Target, a YdhG-like domain-containing protein from Lactobacillales: MNTFTEFISAIEDPKHRARVEEVLTWVSETFPQLKTRIAWNQPMFTDHGTFIVGFSISKKHMAFTPEEAGISHFEDDLKAAKIDHTKGIVRMPWDQPFNYELLKQMIEFNIQDKAKIDKFWRPVKRT

Starting nanobody, numbered sequentially along the chain: EVQLVESGGGLVQAGGSLRLSCAASGFSFDYYATTWYRQAPGKEREWVAAIIFMGTTKYADSVKGRFTISRDNSKNTVYLQMNSLKPEDTAVYYCNVEDLEGEETTDDYWGQGTQVTVSS

The site was a stretch of the target's strands and adjoining loops. The binder's CDR1 lay near target E67, E68 and the tail from W121 to R126, CDR2 reached over the strands around F55 and F64, and CDR3 ran alongside K35 and R37. All three loops met target W40. Nothing here was measured; every structure and outcome is a computed prediction. Each step mutated the template, meaning the best design so far, and was compared with it.

## Step 1: E103D and E104D

E103D with E104D was predicted to destabilize the complex severely. In CDR3, E103 had rested against target K35 and G49 and hydrogen-bonded to T46 and the G49 backbone, while E104 only grazed R37. The variant could not be placed reliably. Aspartate keeps the charge but is one carbon shorter, so lost reach may have mattered.

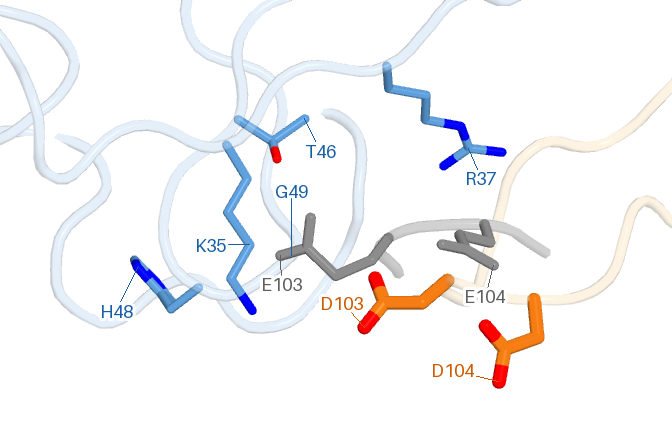
E103D and E104D near target K35, R37, T46 and G49, with old side chains gray, new ones orange and target residues blue. The close-ups each come from a single predicted structure, whose polar contacts are dashed; the text follows the consensus of the predictions, so the two can differ.

## Step 2: Y31G and D99Y

The predicted effect of Y31G and D99Y on binding was strongly negative. Y31 in CDR1 had lain against target E67, W121 and V124, and both it and D99 in CDR3 hydrogen-bonded to W121. No dependable binding mode emerged, plausibly because removing one ring and adding another disturbed two contacts with the same tryptophan.

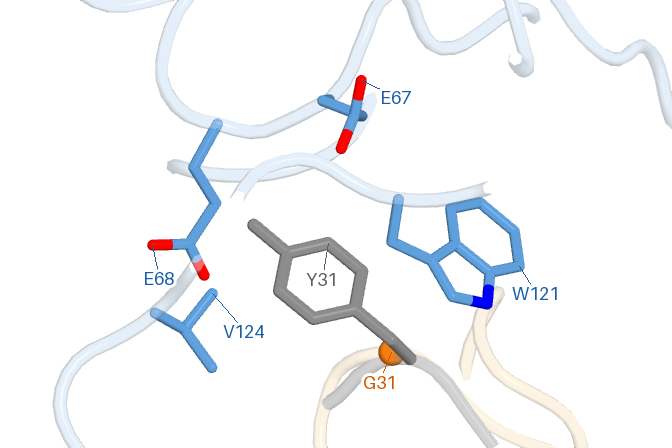
Y31G laid onto the earlier pose, with target E67, W121 and V124.

## Step 3: S28N and G102L

For S28N and G102L, the computed consequence was a large loss, with the placement left uncertain. S28 in CDR1 had only brushed the target's tail, but the backbone of G102 in CDR3 hydrogen-bonded to target R37. Glycine allows backbone angles that leucine resists, which may explain the result.

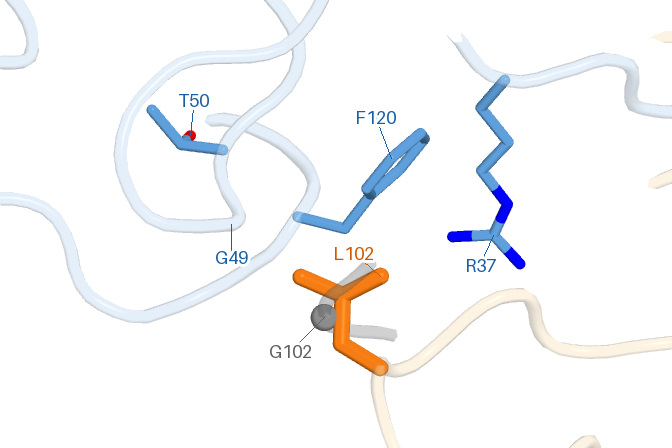
G102L beside target R37, G49 and F120.

## Step 4: M54S and K58L

Basically, M54S and K58L in CDR2 pushed predicted binding far downward. M54 had nestled among target G54, F55, S56, A63, F64, T65 and I89, whereas K58 scarcely reached N41. The model found no convincing arrangement, and a small polar serine would probably leave that patch uncovered.

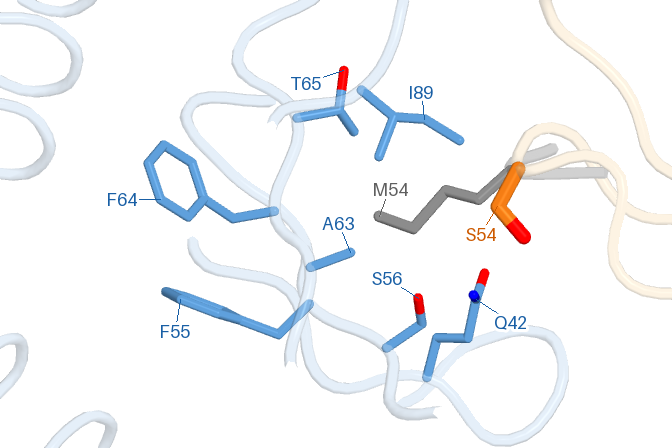
M54S laid onto the earlier pose, with target F55, F64 and I89.

## Step 5: M54K and G102E

M54K with G102E was expected to leave the complex much less stable, and its geometry was unresolved. Lysine is long and flexible like methionine, but would bring a charge against target F55, F64 and I89. Glutamate again removed the glycine bonded to target R37, so either mutation could have been responsible.

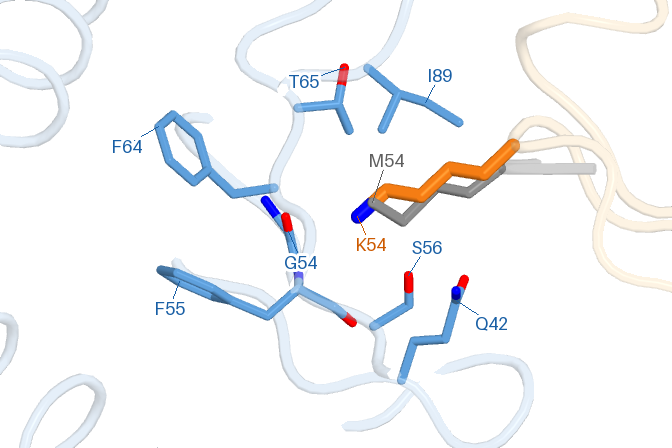
M54K laid onto the earlier pose, with target F55, F64 and I89.

## Step 6: F27I and E104Y

The modelled effect of F27I and E104Y on binding was roughly neutral. Binder position 27 lost its faint contact with target R126, and Y104 skimmed R37 much as the glutamate had. Elsewhere, binder D30 gained a salt bridge with R126, while E103 stopped resting on target G49. Both mutated positions looked peripheral, and the starting design remained the template.

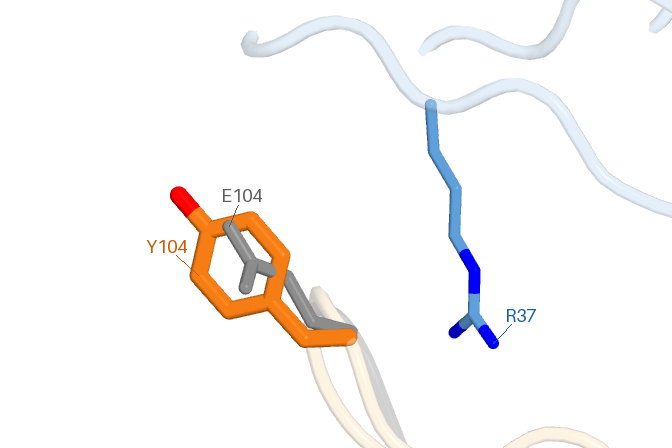
E104Y beside target R37.

## Step 7: F53P and T56N

F53P and T56N in CDR2 brought a large predicted loss in complex formation. F53 had sat against target W40, F51, T65 and W121, while T56 hardly met Q42. The variant had no trustworthy placement. Proline would cover less of that aromatic surface and could also distort the loop.

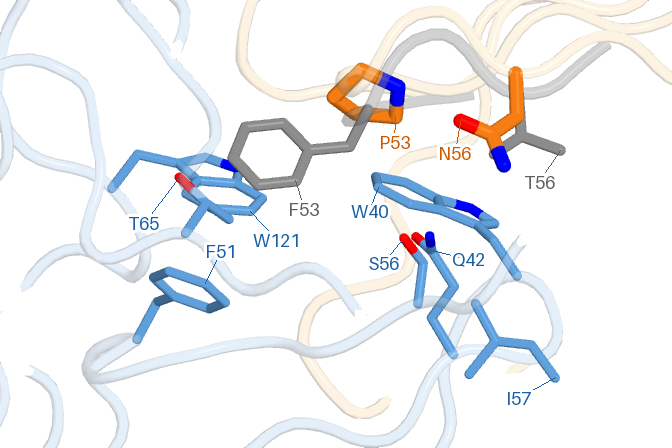
F53P and T56N laid onto the earlier pose, with target W40, Q42, F51 and W121.

## Step 8: F27L and D30N

F27L and D30N in CDR1 moved predicted binding upward. Binder D30 had sat close to target E68, acid against acid, and the neutral N30 touched it lightly without that repulsion. L27 made a backbone hydrogen bond to target R126, which F27 had only grazed. Either could have helped, and both entered the template.

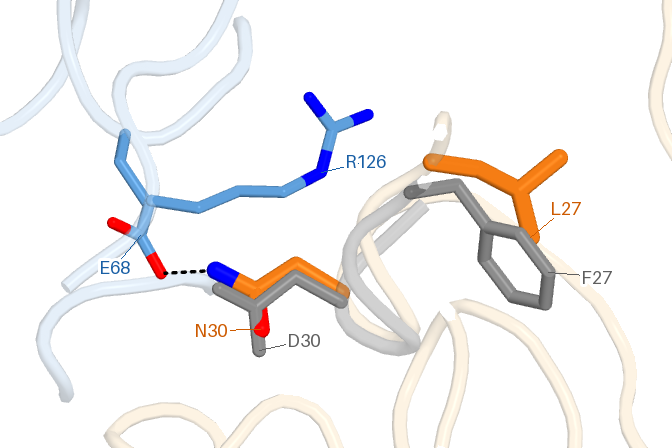
D30N and F27L with target E68 and R126.

## Step 9: G26Y and T105F

G26Y with T105F was predicted to destabilize the complex greatly. G26 in CDR1 had no steady target contact in this template, and T105 in CDR3 hydrogen-bonded through its backbone to target R37. No reliable complex was obtained; the two large rings may have crowded or reshaped their loops.

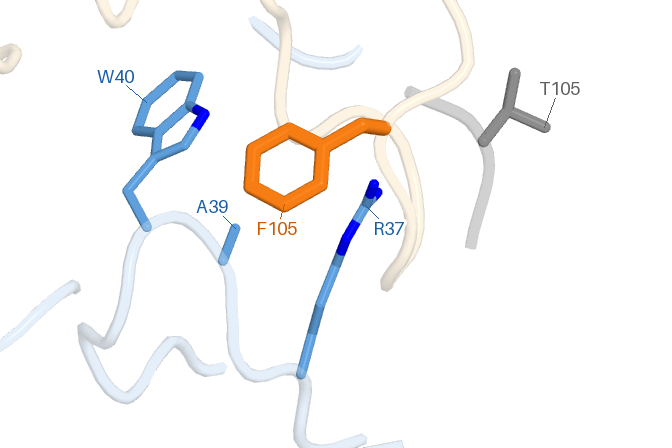
T105F laid onto the earlier pose, with target R37, A39 and W40.

## Step 10: Y31F and E104S

The computed effect of Y31F and E104S on binding was sharply negative, and the binder's position became uncertain. Y31 had leaned on target E67 and W121, with a backbone hydrogen bond to the latter, while E104 was marginal. Since tyrosine had been tolerated at 104, I would suspect the missing hydroxyl at 31, though the template's contacts did not explain the loss.

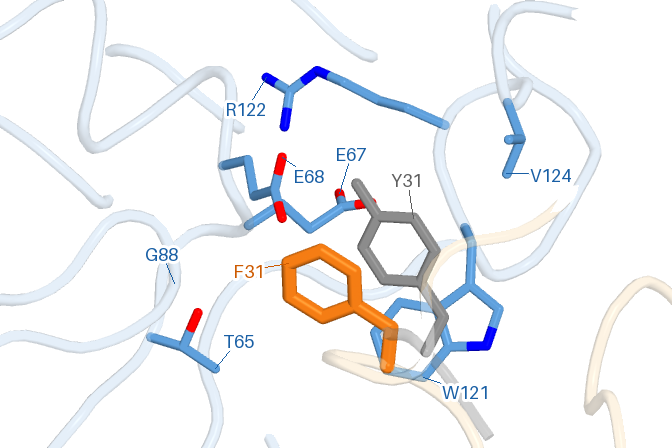
Y31F among target E67, E68, W121 and V124.

## Step 11: S28W and L100I

For S28W and L100I, the prediction was a heavy loss, with no settled binding mode. L100 in CDR3 had fitted among target R37, A39, W40, M44, F120 and W121. Isoleucine branches nearer the backbone and may have suited that space poorly. Alternatively, tryptophan may have been too bulky where S28 had skirted target V124 and R126.

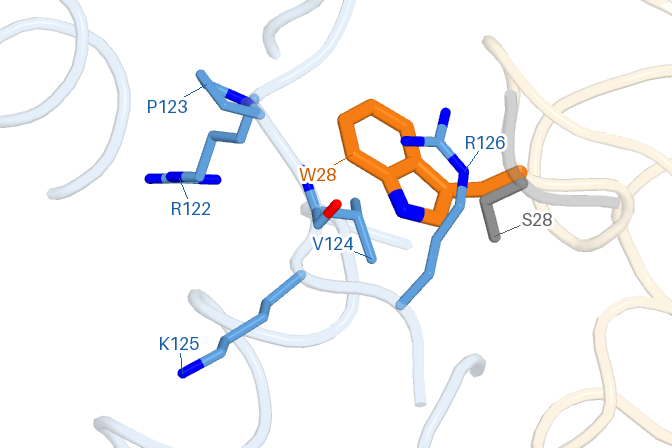
S28W laid onto the earlier pose, with target P123, V124 and R126.

## Step 12: F29Y and F53L

Basically, F29Y and F53L pushed predicted binding upward. L53 kept the phenylalanine's contacts with target W40, F51, T65 and W121, gave up M44, and added a backbone hydrogen bond to Q42. Perhaps the smaller hydrophobe let CDR2 settle differently. Y29 in CDR1 brushed target R126, where F29 had had no steady contact, although binder Y31 lost its backbone bond to W121. Both mutations were carried forward.

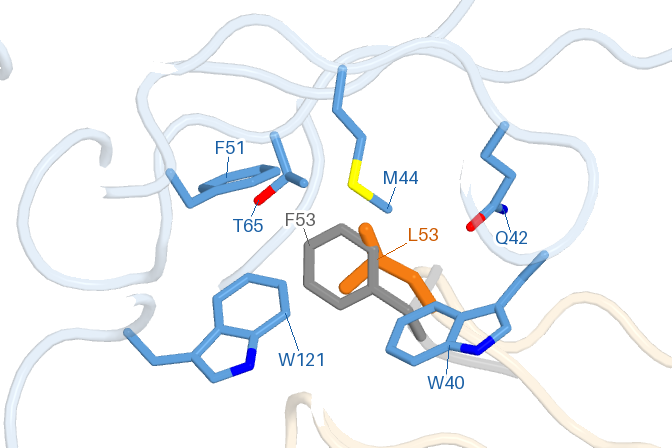
F53L among target W40, Q42, M44, F51 and W121.

## Step 13: L27F and S28D

L27F with S28D was predicted to stabilize the complex. Where S28 had only grazed target V124, D28 lay against P123 and formed a backbone-to-backbone hydrogen bond with V124. Position 27 stayed in faint contact with R126, making D28 the likelier contributor. Binder E103 also traded its hydrogen bonds to target T46 and G49 for a salt bridge with K35. This became the template.

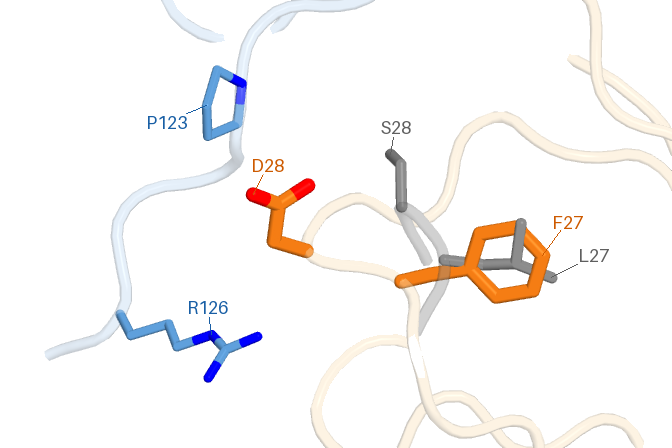
S28D and L27F with target P123 and R126, the old binder laid onto the new pose.

## Step 14: N30D and L53R

The expected effect of N30D and L53R on binding was strongly negative, and the variant could not be positioned with confidence. D30 restored the acid near target E68, while arginine put a charge where L53 had met W40, F51 and W121. Earlier designs had kept a defined pose with D30, so I would suspect the arginine more.

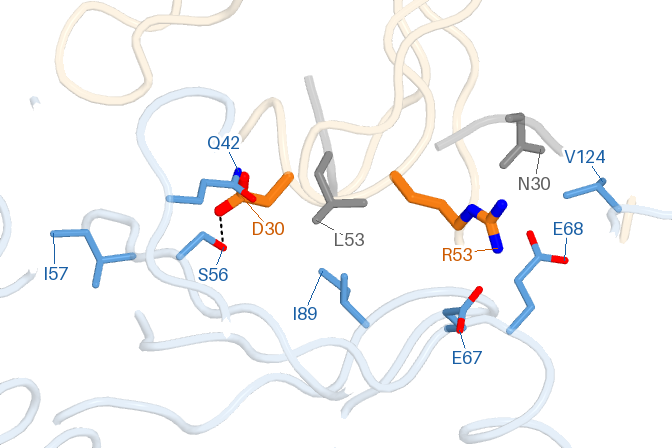
L53R and N30D near target Q42, E67, E68 and I89.

## Step 15: Y29F and L53F

Y29F and L53F meant a large predicted loss in complex formation. Y29 had by now settled against target W121, but F29 made no steady contact. F53 regained target M44 and lost the backbone bond to Q42. Binder D28 also let go of target P123 and V124, and E103 no longer rested on K35. Restored hydrogen bonds from Y31 to target W121 and from E103 to G49 apparently did not compensate. This supported Y29 and L53 as a pair, without separating them.

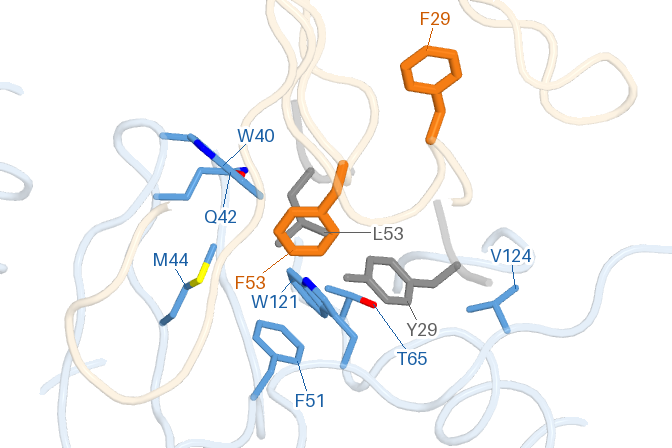
L53F and Y29F with target W40, Q42, M44 and W121.

## Step 16: F27G and A33I

F27G and A33I in CDR1 drove predicted binding steeply downward, leaving no credible placement. A33 had sat directly against target W40, where isoleucine may not have had room. F27 scarcely touched target R126, but glycine there could have loosened the loop.

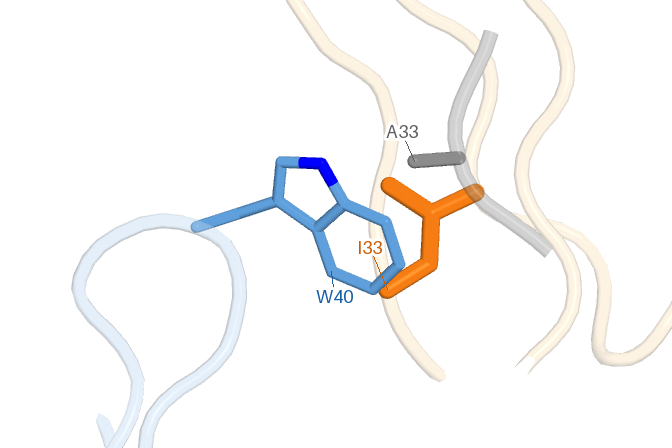
A33I beside target W40.

## Step 17: I52V and M54I

I52V with M54I was predicted to destabilize the complex badly, with no well-defined arrangement. I52 had contacted target W40 and Q42, and M54 the patch around F55, F64 and I89. Both replacements were hydrophobic, but valine is smaller and isoleucine lacks methionine's reach, so shape probably mattered in CDR2.

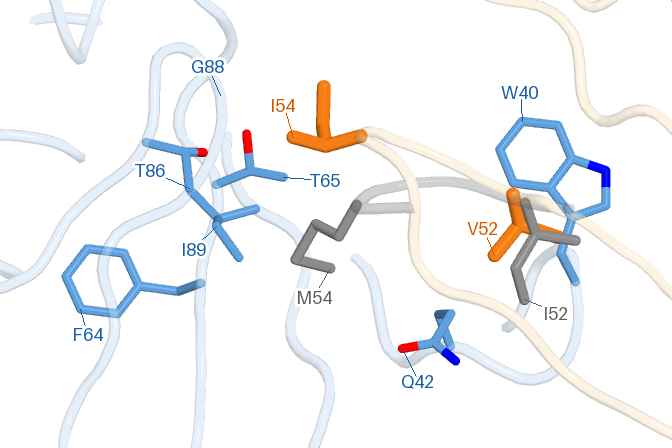
M54I and I52V with target W40, Q42, F64 and I89.

## What the target wants

The best design came from step 13. It carried S28D, F29Y, D30N and F53L, had a confidently modelled interface, and was predicted to bind far better than the start.

Final sequence: EVQLVESGGGLVQAGGSLRLSCAASGFDYNYYATTWYRQAPGKEREWVAAIILMGTTKYADSVKGRFTISRDNSKNTVYLQMNSLKPEDTAVYYCNVEDLEGEETTDDYWGQGTQVTVSS

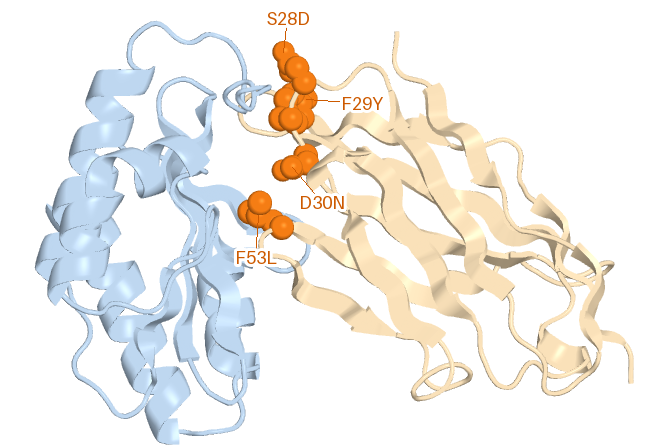
The final complex, with the target pale blue, the binder pale orange and side chains that differ from the start as orange spheres.

The predictions favored closely fitted nonpolar side chains around target W40 and W121: small A33, I52, and leucines at binder positions 53 and 100. They also favored a long, uncharged M54 over target F55, F64 and I89. In CDR1, the preferred combination was D28 against the target's tail, tyrosines at 29 and 31 on W121, and neutral N30 near E68. CDR3 contributed hydrogen bonds from E98 and D99 to the two target tryptophans, backbone bonds from E101, G102 and T105 to target R37, and a long acid at 103 reaching K35.

Mutations always came in pairs, so individual assignments remain inferences. With that caveat, the predictions argued against charge at binder positions 53 or 54, added bulk at 33, 102 or 105, and even conservative swaps at 31, 52, 54, 100 or 103.